User: The target is a DUF4279 domain-containing protein from the Telluria group, possibly just one domain of it: MDHIIKVCFVLIGTEMLPAEISQKTGISPSREFRRGERNAAKDLPRQNIWALDSDLESDEVLEHWNKLKPVLNGARDTIREIAKSGAAKFTVVIESQHRLPSIIIPSSMAEFAGFVNAVIDIDHLQ

The starting binder is a nanobody, numbered sequentially along its chain: DVQLQESGGGLVQAGGSLRLSCAASGSLSSMYAVGWWRQAPGKEREFVARINSGGDTYLADSVKGRFTISIDSAENTLALQMNRLKPEDTAVYYCFALGRDDYWGQGTQVTVSS

Computed backbone of the complex, before any changes:
Amino acid sequence: MDHIIKVCFVLIGTEMLPAEISQKTGISPSREFRRGERNAAKDLPRQNIWALDSDLESDEVLEHWNKLKPVLNGARDTIREIAKSGAAKFTVVIESQHRLPSIIIPSSMAEFAGFVNAVIDIDHLQ
Amino acid sequence: DVQLQESGGGLVQAGGSLRLSCAASGSLSSMYAVGWWRQAPGKEREFVARINSGGDTYLADSVKGRFTISIDSAENTLALQMNRLKPEDTAVYYCFALGRDDYWGQGTQVTVSS
Repeated sequence: MDHIIKVCFVLIGTEMLPAEISQKTGISPSREFRRGERNAAKDLPRQNIWALDSDLESDEVLEHWNKLKPVLNGARDTIREIAKSGAAKFTVVIESQHRLPSIIIPSSMAEFAGFVNAVIDIDHLQ
Repeated sequence: DVQLQESGGGLVQAGGSLRLSCAASGSLSSMYAVGWWRQAPGKEREFVARINSGGDTYLADSVKGRFTISIDSAENTLALQMNRLKPEDTAVYYCFALGRDDYWGQGTQVTVSS
């Protein structure tokens, strides 16, 4: 594998607390943090964060999406409603020591992102 | 680093209107969401209104039907039109942008007298 791709879906800055997001969606997230949970005096994290990782070793976004898709689609209406008070995003992290690879976003991933008004945030790490 | 500057606050009679503006040094259209929060004396800061990257608006129940949020992409400003103001709307209003980091303005005072 010439590079590593990581994909996660994130609800950030929502009024709903992450534990309630998990209850309402029926999804067990990979990471959840309340605002200020890590350091209340510095207000860190500065926003509520609820994140679901694909948790795969794959260099293809499609494989990551195929793992996330059934879980996220099962709660798409609830996710759309929750995201209204904050933001939704996919983070696509690319870890490569060489030239940046081309990235293909599956059409059904783009459709889901559009439905919940999520941005797709591509983060290149070197 | 994005700098946010609010303007348009002031004193207004109940039932009146104000329009707040927020000028940004960076592109508001590149943020995950942009919006307004407010803080009344002795109270916690509370959410007022937000626009996400898809153009959906979301308003707190207490301001629905009275406030409208909008972005002027050409001037890179966020606006809050506040109509039928009530004394309970009295607060410092903060512009907020959520991106890879979060950014806050310094606030503008709105005072609604009866």

Where does it sit?

Expert: The site spans the target's strand residues I12, A87, K89, V119 and D121 to D123, a helix end at K84 and S85, and loop residues including G13 to E15, R35, R46, Q47, G86 and N117. All structures and outcomes here are computed, with no experimental confirmation. Each trial is compared with the reference, the best design so far.

User: The binder's L98, in CDR3, packs against the target's I12 and Q47. Does L98F give better predicted affinity?

Expert: No, far poorer. The variant has no reliable pose, perhaps because a rigid ring cannot fit where leucine does.

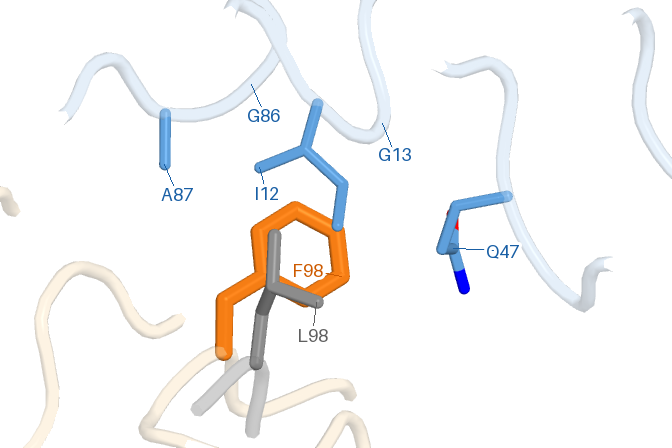
L98F near the target's I12 and Q47, with the old side chain gray, the new one orange and target residues blue. Dashes in these pictures mark polar contacts in a single prediction; the text follows the consensus of the predictions, so the two can differ.

User: Next is Y32T+R50L+D102R. Y32, in CDR1, hydrogen-bonds to the target's K89 and D121; R50, in CDR2, to its K84 and G86 backbone; and D102, in CDR3, forms a salt bridge with its R46. Which is predicted to bind more tightly, variant or reference?

Expert: The reference, by far. The variant finds no convincing placement. Three polar attachments change together, so none can be singled out.

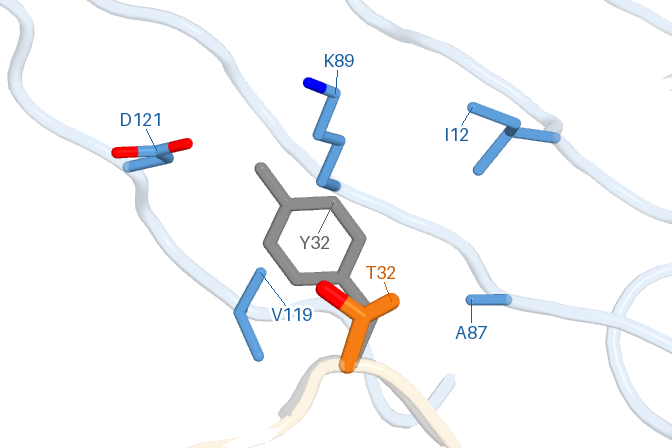
Y32T, overlaid on the reference pose, near the target's K89, V119 and D121.

User: Besides pairing with the target's R46, D102 hydrogen-bonds to its Q47. Is D102A predicted to bind more tightly?

Expert: Yes, more tightly, and it becomes the reference. Alanine rests against both residues. The binder's Y32, W37 and F47 gain packing with the target's I12, E15 and S85 respectively, while its D56 loses a hydrogen bond to the target's N117. A smaller, neutral residue may let the nanobody settle better, outweighing the salt bridge.

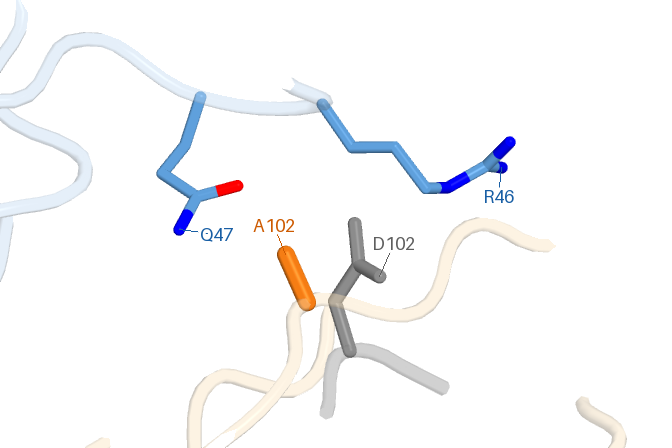
D102A beside the target's R46 and Q47.

User: R50 now bonds to the target's K84 backbone, while D56 in CDR2 and G99 in CDR3 only graze the target's N117 and I12. Does R50Y+D56Y+G99M favor predicted binding or disfavor it?

Expert: It strongly disfavors it, leaving no dependable pose. Two added rings could crowd the interface, and losing glycine could restrict CDR3, but these effects cannot be separated.

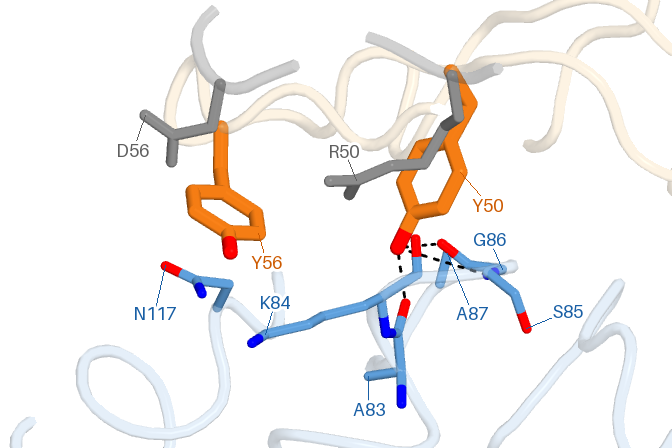
R50Y+D56Y near the target's K84, S85 and N117.

User: Y58, in CDR2, lies against the target's K84 and S85. R100, in CDR3, pairs with its D121 and bonds to its I122 backbone. With R50 still at the target's K84, I'm curious whether R50F+Y58L+R100W holds the target more firmly in the prediction.

Expert: No, much less firmly, and the placement is uncertain. Replacing both arginines with rings gives up hydrogen bonds and a charge pair, a plausible cause, though Y58L may contribute.

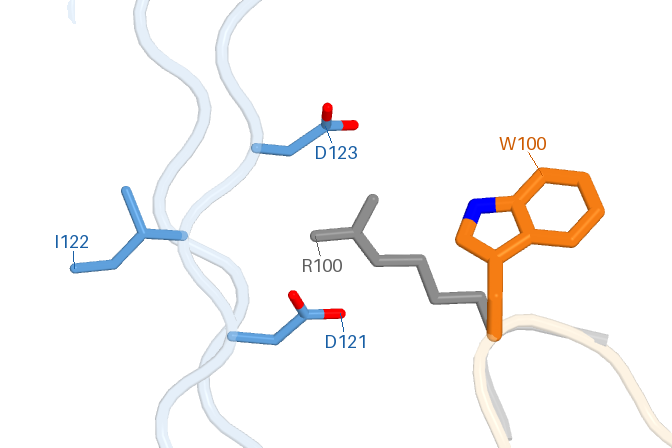
R100W, overlaid on the reference pose, near the target's D121, I122 and D123.

User: R50 both packs against and bonds to the target's K84, and F96, at the base of CDR3, brushes its R46 and Q47. Does R50S+F96L improve predicted affinity?

Expert: Yes, and both substitutions carry forward. Serine keeps the backbone hydrogen bond, L96 makes no lasting contact, and the binder's Y58 gains a hydrogen bond to the target's N117. A short donor seems sufficient at 50 and avoids positive charge near a lysine, although either substitution could supply the gain.

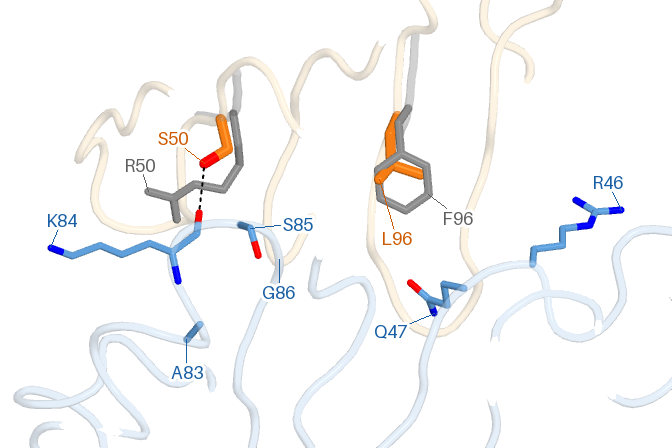
R50S+F96L with the target's K84, R46 and Q47.

User: Y32 touches the target's I12, K89, V119 and D121; L98 its G13, Q47 and G86; and A102 its R46 and Q47. Compare Y32L+L98Y+A102S with the reference: which is expected to bind more tightly?

Expert: The reference, by a wide margin. L32 reaches only the target's A87 and V119, and S102 makes little contact. Y98 gains a hydrogen bond to the target's G13 backbone, but the binder's W37 and F47 lose the target's E15. A ring at 98 may again be awkward, though it is not isolated here.

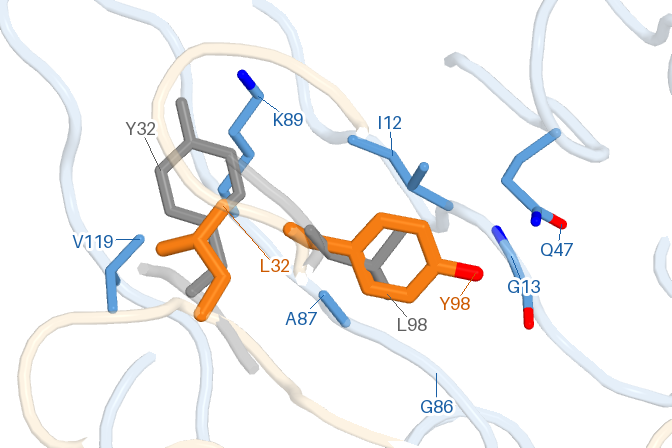
L98Y+Y32L near the target's I12, G13, A87 and V119.

User: Y58 packs against the target's K84 and bonds to its N117. Does Y58D bind more tightly in the model?

Expert: No, far less tightly, with no trustworthy pose. Aspartate might seem a natural partner for lysine, but the ring's reach and packing surface probably matter more.

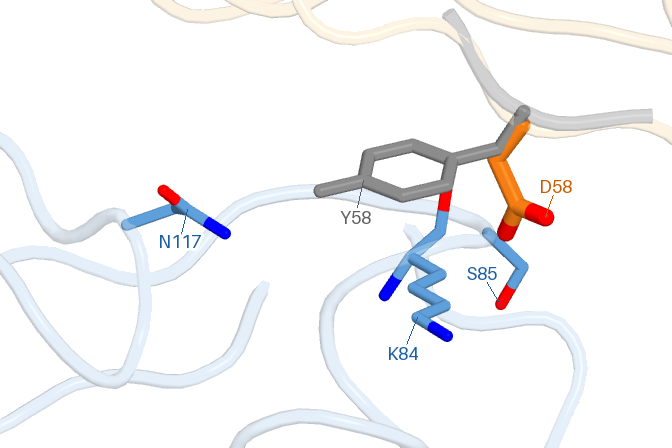
Y58D, overlaid on the reference pose, near the target's K84, S85 and N117.

User: A102 sits against the target's R46 and Q47. Does A102R favor or disfavor modelled binding?

Expert: It disfavors it heavily. Arginine keeps contact with the target's Q47 but not R46, and the binder's W37 loses the target's T14. A long, positive side chain beside another arginine likely brings both crowding and repulsion.

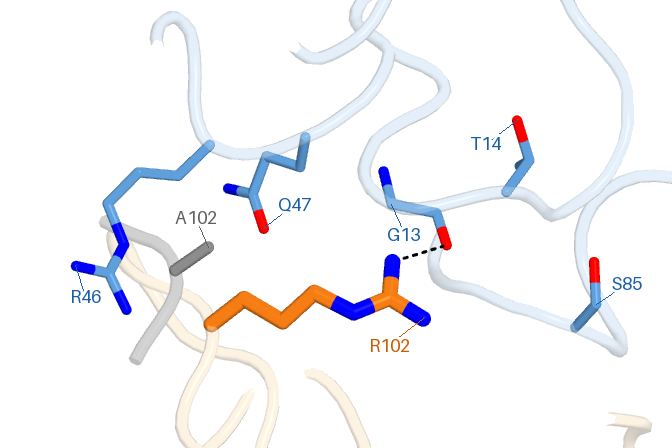
A102R near the target's R46, Q47 and T14.

User: Y32 hydrogen-bonds to the target's D121, S50 to its K84 backbone, and D101, in CDR3, skims its Q47. Does Y32F+S50N+D101N leave the target bound more firmly, as predicted?

Expert: Yes, more firmly, making this the reference. F32 packs against the target's K89, V119 and D121 without a hydroxyl. N50 bonds to the backbone of the target's K84 and G86 and touches S85, while N101 has no steady partner. The binder's R100 also gains packing with the target's D121. The amide's extra hydrogen bond may help, but no substitution can take sole credit.

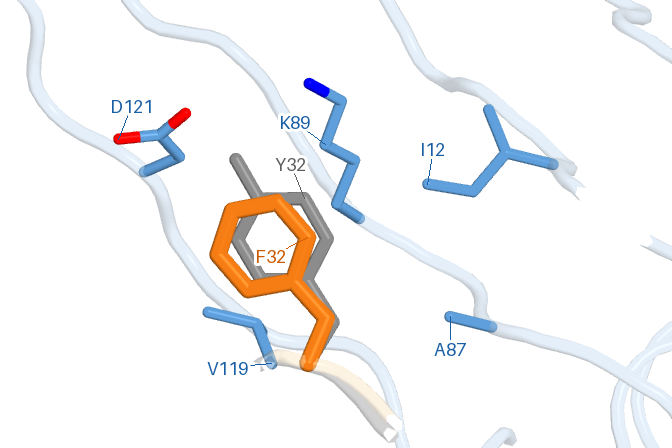
Y32F near the target's K89, V119 and D121.

User: L98 now contacts the target's I12, G13, Q47 and G86, and R100 forms salt bridges with its D121 and D123. Does L98H+R100K give better predicted affinity?

Expert: No, poorer. H98 still packs and adds a hydrogen bond to the target's Q47, but K100 has no stable contact. Charge alone may not replace arginine's reach and broad hydrogen-bonding tip, though histidine could share the cost.

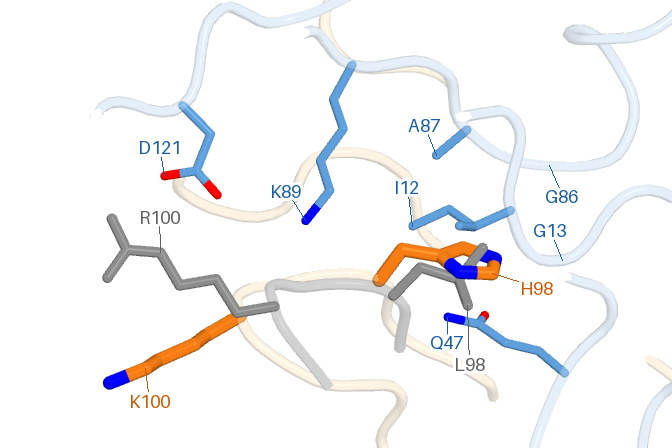
L98H+R100K near the target's I12, Q47 and D121.

User: F32 covers the target's K89, V119 and D121, D56 grazes its N117, and L98 lies by its I12. Which should bind more tightly in the prediction, F32W+D56S+L98D or the reference?

Expert: The reference, by a lot. W32 keeps the same partners and S56 has no steady one. D98 bonds to the target's Q47 but gives up leucine's packing. A charge in this partly nonpolar spot is a likely culprit, though not an isolated one.

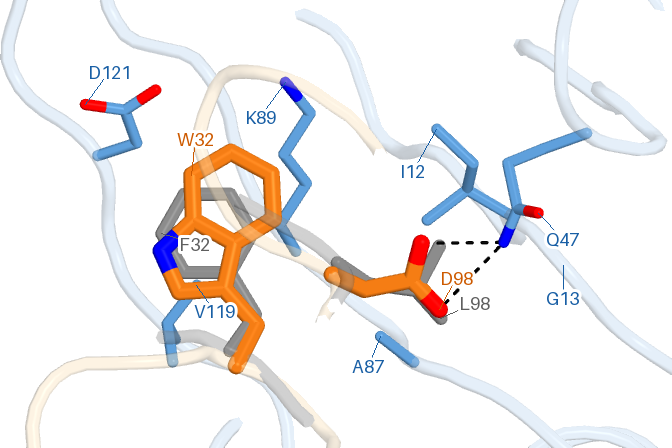
F32W+L98D near the target's I12, Q47, K89 and V119.

User: N50 holds the target's K84 and G86 backbone, L98 its I12 patch, and R100 its D121 and D123. Is N50S+L98M+R100E predicted to bind more tightly?

Expert: No, far less tightly, and no clear pose emerges. Serine serves at 50 in an earlier reference, so suspicion falls mainly on glutamate facing two aspartates. Methionine's part is unknown.

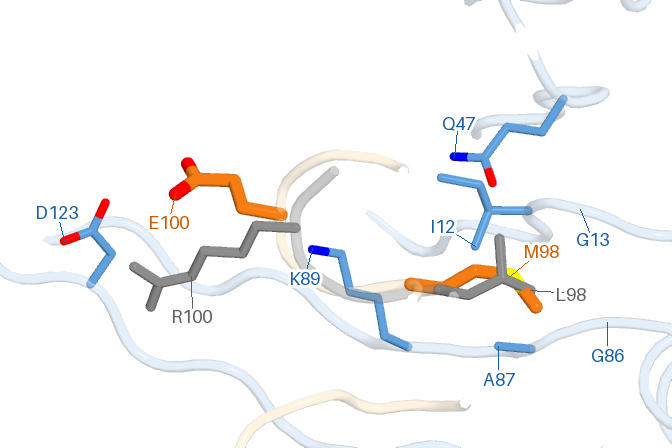
L98M+R100E near the target's I12, Q47 and D123.

User: Alongside its backbone bonds, N50 packs against the target's S85. Does N50H favor predicted binding or disfavor it?

Expert: It sharply disfavors it. Histidine packs along the target's K84 to G86 and keeps the K84 hydrogen bond, losing the one to G86. Serine also lacks that bond, so the contacts don't fully explain the drop. The ring may fit poorly.

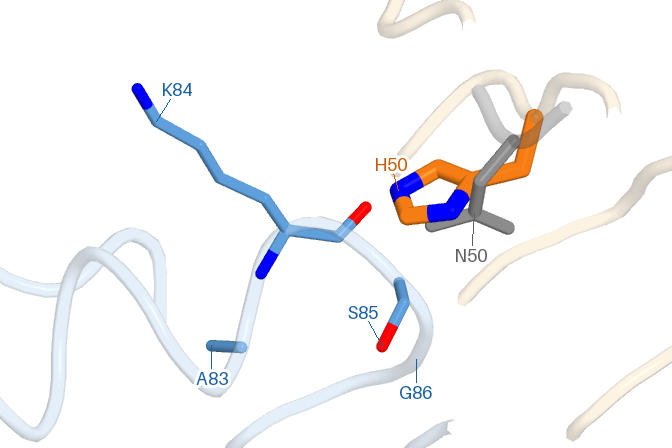
N50H beside the target's K84, S85 and G86.

User: F32 rests on the target's K89 and V119, L98 on its I12 and G13, and R100 on its aspartate pair. I wonder whether F32Y+L98A+R100Y is expected to grip more firmly.

Expert: No, much less firmly. Y32 bonds to the target's K89 and D121, but A98 scarcely reaches its Q47 and Y100 has no lasting contact. Earlier references carry Y32, so the two CDR3 losses are the likelier cause.

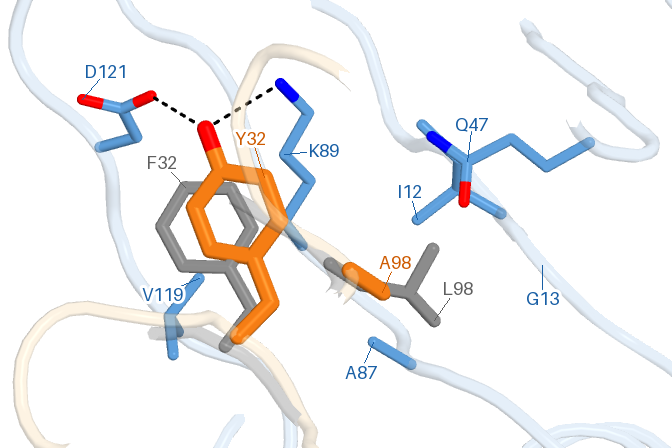
F32Y+L98A near the target's I12, Q47, K89 and D121.

User: N50 bonds to the target's K84 and G86, and A102 touches its R46 and Q47. Does N50R+A102D improve predicted affinity?

Expert: No, it is far poorer, with no settled pose. Both are starting residues, and their return fits a preference for compact, neutral side chains here, without showing which matters more.

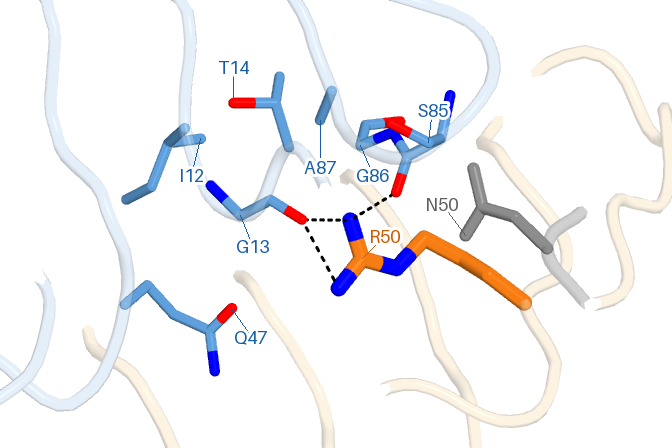
N50R near the target's S85, G86 and A87.

User: N50 meets the target's K84 to G86 stretch through hydrogen bonds and packing. Which is predicted to bind more tightly, N50L or the reference?

Expert: The reference, by far. Leucine packs against the target's S85 and G86 but makes no hydrogen bonds. Since it is close to asparagine in size, the missing polar group is the likely reason.

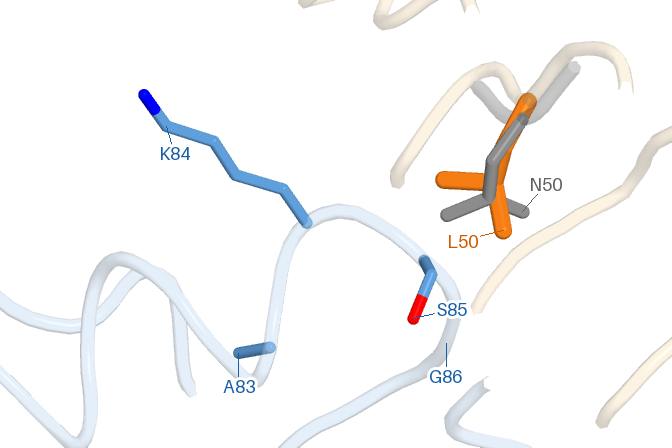
N50L beside the target's K84, S85 and G86.

User: Which design is best overall?

Expert: The one carrying Y32F+R50N+F96L+D101N+D102A. Its modelled interface is confident, and it is predicted to bind far better than the start: DVQLQESGGGLVQAGGSLRLSCAASGSLSSMFAVGWWRQAPGKEREFVANINSGGDTYLADSVKGRFTISIDSAENTLALQMNRLKPEDTAVYYCLALGRNAYWGQGTQVTVSS

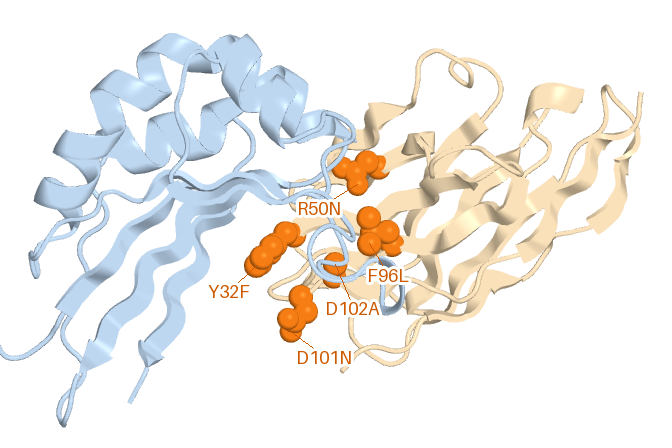
The final complex, with the target pale blue, the binder pale orange and side chains that differ from the start as orange spheres.

User: What does this target want from a binder?

Expert: The predictions favor leucine at binder position 98 against the target's I12, G13, Q47 and G86, and arginine at 100 for its D121, D123 and I122 backbone, although 100 is never changed alone. Position 50 suits a small, neutral hydrogen-bond donor, asparagine or serine, facing the target's backbone around K84. Aromatic rings suit 32, over the target's K89 and V119, and 58, against its K84 and S85. Alanine suits 102, beside its R46 and Q47. The binder's framework residues W37, F47 and W104 add packing around the target's E15, S85 and R35.

The predictions argue against phenylalanine at 98, histidine or leucine at 50, aspartate at 58 and either charge at 102. Less directly, they discourage shrinking L98, giving it a charge or replacing R100. An available salt bridge or extra hydrogen bond seems worth having only when the side chain also fits.